Side-chain replacements in a minibinder against a Lokiarchaeota Thil AANH domain

The binder covered a mixed surface of helices, strands and loops, with hydrophobic patches bordered by charged side chains, on a Thil AANH domain-containing protein from a Candidatus Lokiarchaeota archaeon. All structures and effects here were computed, and none was confirmed by experiment.

Target sequence: MTWIKFISLFSGGFDSPLAAALMIRRKFVPIFLTFLTSDDKMDSMRNKVITIIKRLKVLTNYPFKVYIIDYDDILNILVNNCERKLTCILCKRLMLRIARNIGSKENTNIIVTGDILGEQASQTLDNLYSYDEMAKDFIILRPLIGYDKNEVIGIIRELDLYEIISQSSAACTFNPQYPETHAKLKEVIASENQIDINKLVENAIKKAEIINL

Starting binder: RRRGRSFLEALAEAIEKAIREEAEEEGVEEEELEEALRRLSKLLKRFEKEQKRAKRRGGEESVEELFEKLERLLFAFLLFFLYLFKGTNLFR

Predicted complex (target, then binder):
Amino acid sequence: MTWIKFISLFSGGFDSPLAAALMIRRKFVPIFLTFLTSDDKMDSMRNKVITIIKRLKVLTNYPFKVYIIDYDDILNILVNNCERKLTCILCKRLMLRIARNIGSKENTNIIVTGDILGEQASQTLDNLYSYDEMAKDFIILRPLIGYDKNEVIGIIRELDLYEIISQSSAACTFNPQYPETHAKLKEVIASENQIDINKLVENAIKKAEIINL
Amino acid sequence: RRRGRSFLEALAEAIEKAIREEAEEEGVEEEELEEALRRLSKLLKRFEKEQKRAKRRGGEESVEELFEKLERLLFAFLLFFLYLFKGTNLFR
């Protein structure tokens, strides 16, 4: 049996742990990538994410590699230099660039997200297309794209993850008041041209904390 | 427009056919196939909601633009189930 790796865009919410679990049950090997914000609560969210990942170990005997990236500096640069309404879109696109580069180091071109169409502002058809358009040498899989939130929560309860996921954790302080829900690709690219994307990606990966579980 | 609706229906039928054919080739159990088809149905319902929201904003998206976005989304959806049905060897 050949083991295929994937980069899991992983948070302390309900969606990404289930998306990862569905892949792990099918013998895919996760490399977790998590982004932490809000410096004064970073250890709390870090510990929450690590606890969730450890509980996913019941699904496999394969060791888990975890990349942890402090994302506050990147978010500040996005907020201060780019269209404010595009912050969530630009944040997600940059996370995918980081994931793609980590994937190259880990010999995989597969990135898994917990996206559900139309559930959040970053998950409209237009916004998902803005992520897919950049995916020329990697693949974005969305195991939950046809789910609804109640189904996700129900399965999370069956996995014994509900209590840990439901615990209060740091909230993102960079959410725009008027988020873009219908991204125009040209606006997104023009906004990105105001910052040095390659430098941000390189610096984030260089500073990443790597844990083997 | 009726023509645009008929094309969307044809695309949905093609994706369902591809899922059924792959499930049959791989000997996938009926329950797993039914789950995949239920997920497709729910995805298409969510797509229709996104389409209606776009129309309410007064935007006029061409049929070609709509299908490009839908095709990318459905390709990733199909690819995920091809992974599930064949196991881990899809990219041999």

The 92-residue binder laid its second helix along target L117, I145, Y147 and E151, and its third across target Y129, L141, M23 and F28. Each round was built on the running best and compared with it.

Round 1 tried K42R in the second helix, and predicted binding was reduced. The lysine had formed salt bridges with target D148 and E151. Arginine kept these, packed against target Y147 and D148, and hydrogen-bonded to the backbone of G146. However, binder L79 and Y83 lost packing on the target's strands, so the local gain may have cost fit elsewhere.

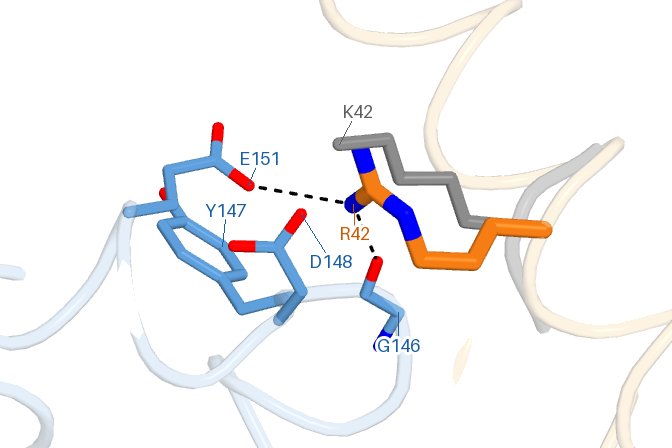
K42R beside target G146, Y147, D148 and E151, with the old side chain gray, the new one orange and target residues blue. The close-ups each come from a single predicted structure, whose polar contacts are dashed; a bond that most other predictions lack is treated as absent in the text.

Round 2 combined R39Q/R46K, also in the second helix, and the modelled interaction got stronger. Q39 still lay against target Y147, with a hydrogen bond to E151 replacing the salt bridge. K46 kept the hydrogen bonds to the backbone of target L117 and Y147, gave up I116 and the E119 salt bridge, and packed on G146. Smaller polar side chains may sit better against these loops, though neither replacement was tested alone. Both were carried forward.

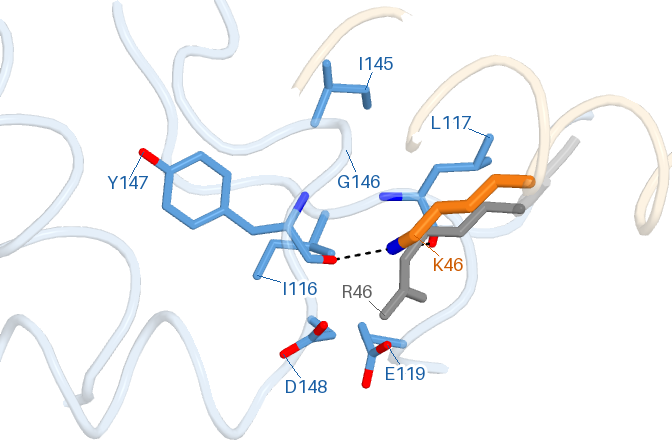
R46K with target I116, L117, E119 and I145 through D148.

In round 3, L43M was predicted to destabilize the complex greatly. In the second helix, leucine had covered target I145 and G146, whereas methionine reached only I145. A branched side chain probably fills this spot better than a slender, flexible one.

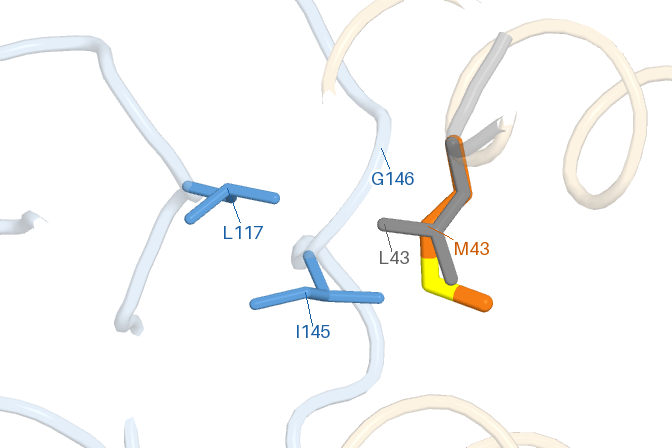
L43M with target L117, I145 and G146.

With A76Q/L84I in the third helix, round 4 improved predicted binding. Alanine had only grazed target I140 and L141, but glutamine hydrogen-bonded to D132 and R142. Its amide can both donate and accept, which suits that mixed pair. I84 packed on target R26 as leucine had, and added a backbone hydrogen bond. Glutamine made the more visible change, but the credit cannot be divided. Both joined the running best.

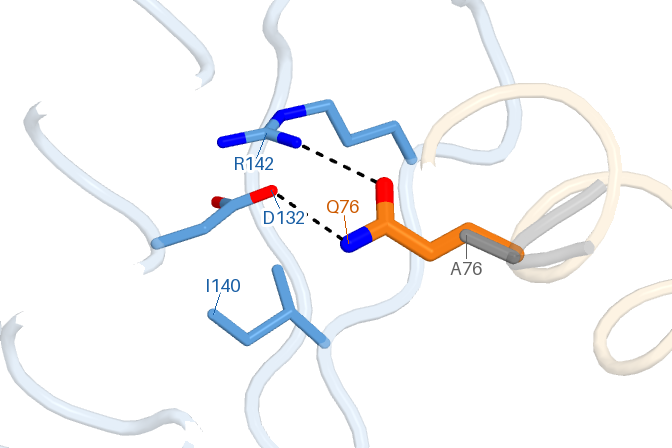
A76Q with target D132, I140 and R142.

Round 5, R57K/F80I, weakened the modelled interaction. At the far end of the second helix, lysine still touched target H182 but lost arginine's hydrogen bond to it and the salt bridge to D126. In the third helix, I80 kept target P143 but traded M23 for L141 and R142. Either loss could have been responsible.

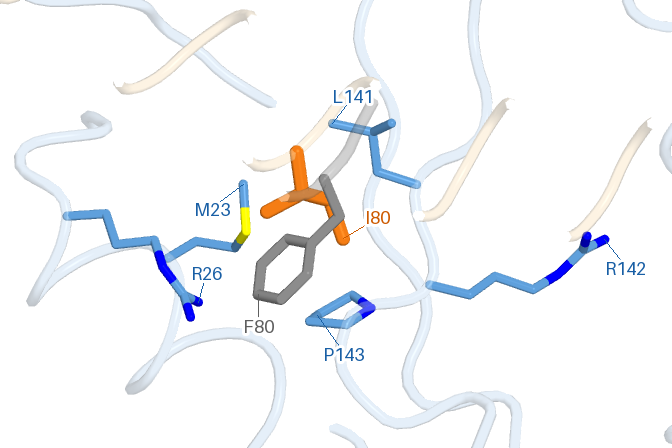
F80I with target M23, R26, L141, R142 and P143.

Round 6 tested L43E/E68L, and predicted binding fell sharply. The variant could not be placed reliably on the target, so its contacts are unknown. Plausibly, a charge was unwelcome where L43 had covered target I145 and G146, and leucine could not supply the hydrogen bond from binder E68 to target Y129.

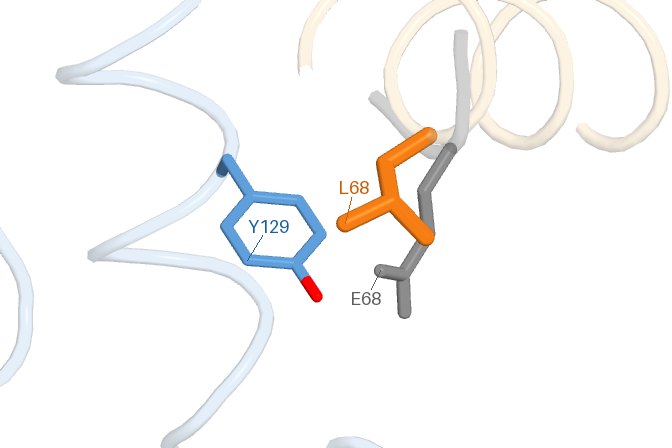
E68L near target Y129, with the variant laid onto the earlier design's pose.

For Q39W/K69R in round 7, the modelled interaction was much weaker. W39 packed on and hydrogen-bonded to target Y147 but lost E151, and the salt bridges from binder R38 to target E151 and binder K42 to target D148 vanished. In the third helix, R69 preserved lysine's contacts with target L125, D126 and Y129. That suggests the bulky ring disturbed the charged cluster, without ruling out harm from the arginine.

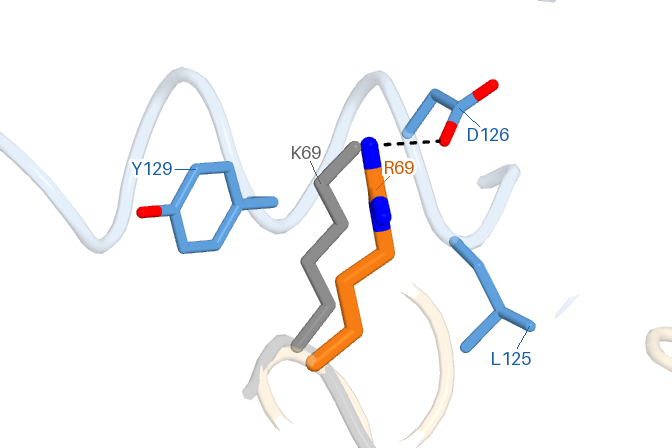
K69R with target L125, D126 and Y129.

Round 8 made the single replacement F47L, which was predicted to stabilize the complex. Both side chains packed on target L117 from the second helix, while nearby binder L73 shifted from target L117 to I145. The smaller residue may have let the helices settle more comfortably, though the contacts say little about why. L47 was kept.

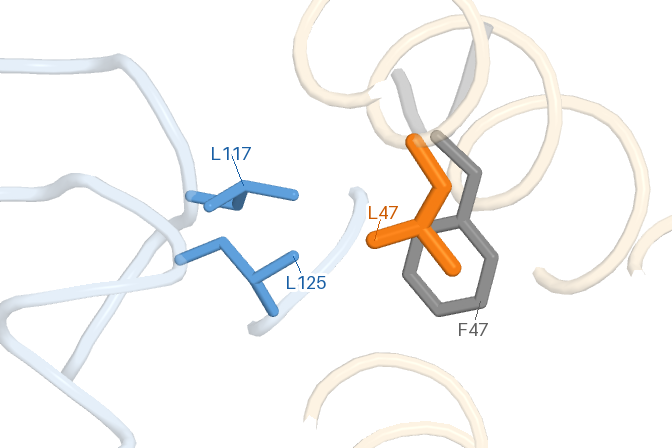
F47L with target L117 and L125.

Predicted binding was essentially unchanged by R53D/F91N in round 9. Position 53, in the second helix, had no lasting contact with either charge. In the terminal loop, N91 touched target K27 where phenylalanine had no stable partner, with no evident benefit. The running best stayed as it was.

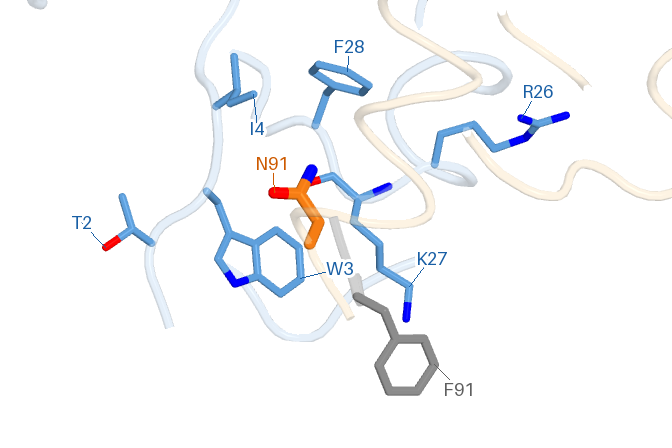
F91N near target T2, W3, I4, R26, K27 and F28, with the old binder laid onto the new pose.

Round 10 paired R53D/F80L and left the modelled interaction about level, so neither was kept. D53 again stayed clear of the target. L80 held phenylalanine's contacts with target M23 and P143 and added L141. Unlike isoleucine, it still reached M23, which may explain why it was tolerated.

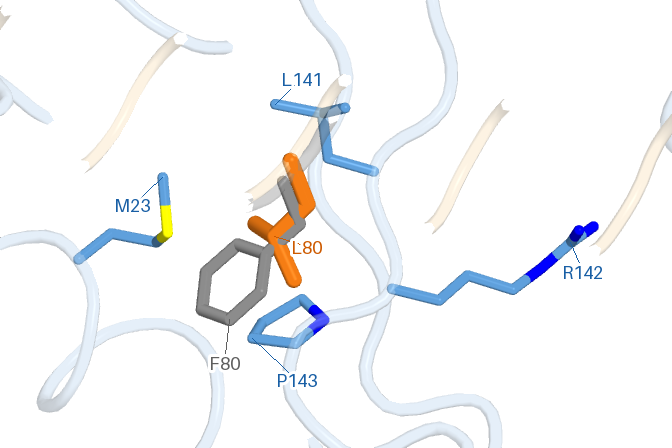
F80L with target M23, L141, R142 and P143.

In round 11, E61D/G87V made no real difference to predicted binding and was not adopted. Shortening loop residue 61 took its negative charge away from target D126, and V87 in the third helix packed on target F28, which glycine had only brushed. Both look helpful on paper, so these edge contacts probably counted for little.

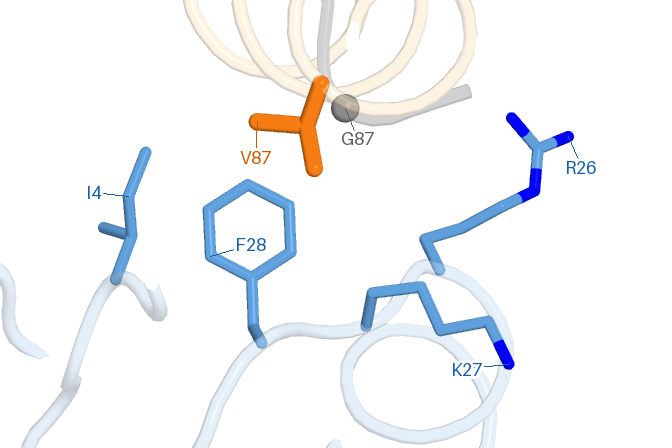
G87V with target I4, R26, K27 and F28.

Round 12, K69F/F80L, strongly reduced predicted binding. F69 packed on target L125, L128, Y129 and D132 but forfeited the D126 salt bridge, and binder E68 lost its hold on target Y129. L80 behaved as in round 10, making K69F the likelier cause. Extra packing apparently could not replace those polar links.

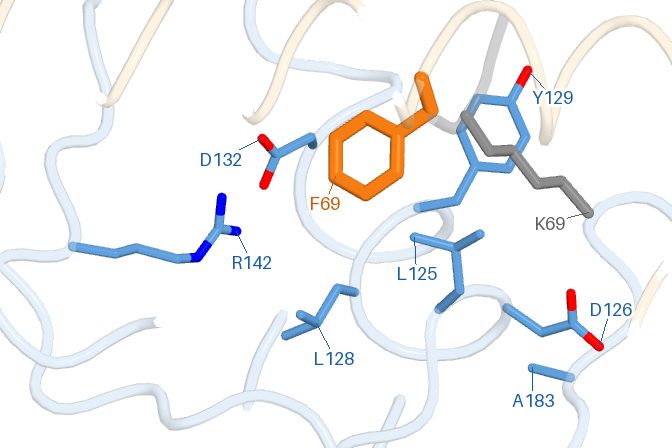
K69F with target L125, D126, L128, Y129, D132, R142 and A183.

E32Q/F77W, in round 13, was predicted to destabilize the complex. Removing the charge at 32, in the second helix, broke the salt bridge to target R26. In the third helix, tryptophan hardly met target I145, where phenylalanine had packed, and binder L73 lost target L125. The lost charge, the larger ring or both could explain it.

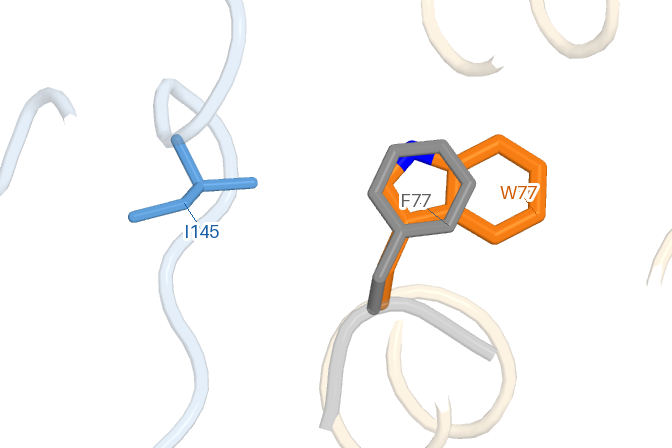
F77W beside target I145.

Round 14 introduced R72H/L73M in the third helix, and the modelled interaction held roughly steady. H72 kept the packing on target Y129 and D132 and added a hydrogen bond to D132. M73 extended leucine's reach from target L125 and I145 to L117 and L128. The broader contact brought no clear gain, and the pair was set aside.

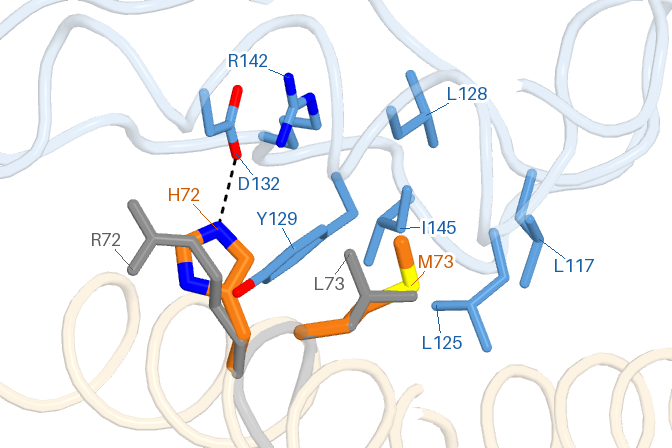
R72H/L73M with target L117, L125, L128, Y129, D132, R142 and I145.

R72H alone, in round 15, left predicted binding about the same and was not retained. The hydrogen bond to target D132 reappeared. Together with round 14, this suggests that both replacements were roughly neutral.

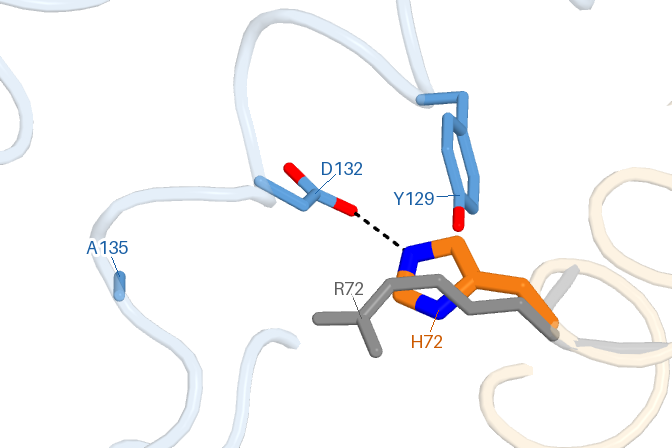
R72H with target Y129, D132 and A135.

Round 16 tried Q39F/Y83N, and the modelled interaction became far weaker. F39 lay on target Y147 but could not hydrogen-bond to E151. In the third helix, asparagine largely withdrew from the patch of target F28, I110 and I139 that tyrosine had covered. An aromatic at 39 had again accompanied a large drop, but the lost packing at 83 is equally plausible as a cause.

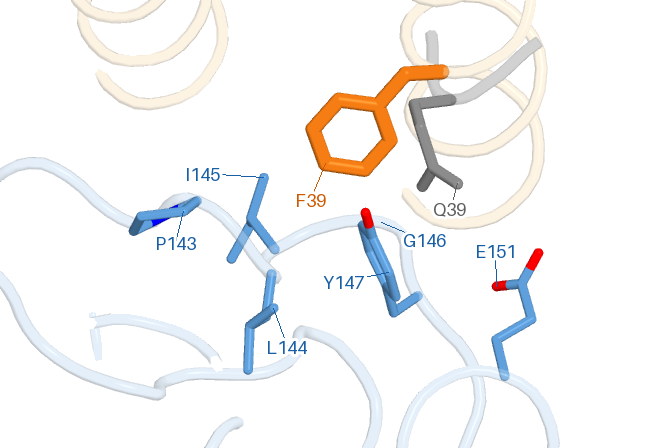
Q39F with target P143 through Y147 and E151.

The overall best was the round 8 design, carrying R39Q/R46K/F47L/A76Q/L84I. Its predicted binding was far better than that of the start, and its interface was modelled with confidence.

Final binder: RRRGRSFLEALAEAIEKAIREEAEEEGVEEEELEEALRQLSKLLKKLEKEQKRAKRRGGEESVEELFEKLERLLFQFLLFFLYIFKGTNLFR

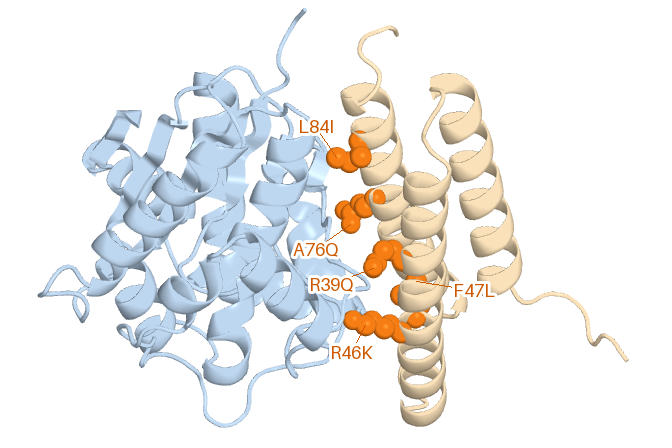
The final complex, with the target pale blue, the binder pale orange and the side chains that differ from the start as orange spheres.

For this target, the predictions favor closely fitted hydrophobic side chains ringed by polar ones. The clearest preferences, from single replacements, are binder leucine at 43 over target I145 and G146, leucine at 47 against target L117, and lysine at 42 for target D148 and E151. The rest of the hydrophobic face appears to suit leucine or methionine at binder 73, phenylalanine at 77, phenylalanine or leucine at 80, tyrosine at 83 and isoleucine at 84.

On the polar rim, where the evidence comes from paired replacements, the predictions favor binder Q39 for target E151, K46 for the loop backbone, Q76 for D132 and R142, R57 and K69 for D126, E68 for Y129 and E32 for R26. Binder positions 53, 61, 72, 87 and 91 seem tolerant. The things to avoid are aromatics at 39 or 69, methionine or a negative charge at 43, a small polar residue at 83, and extra bulk that adds local contacts while displacing those nearby.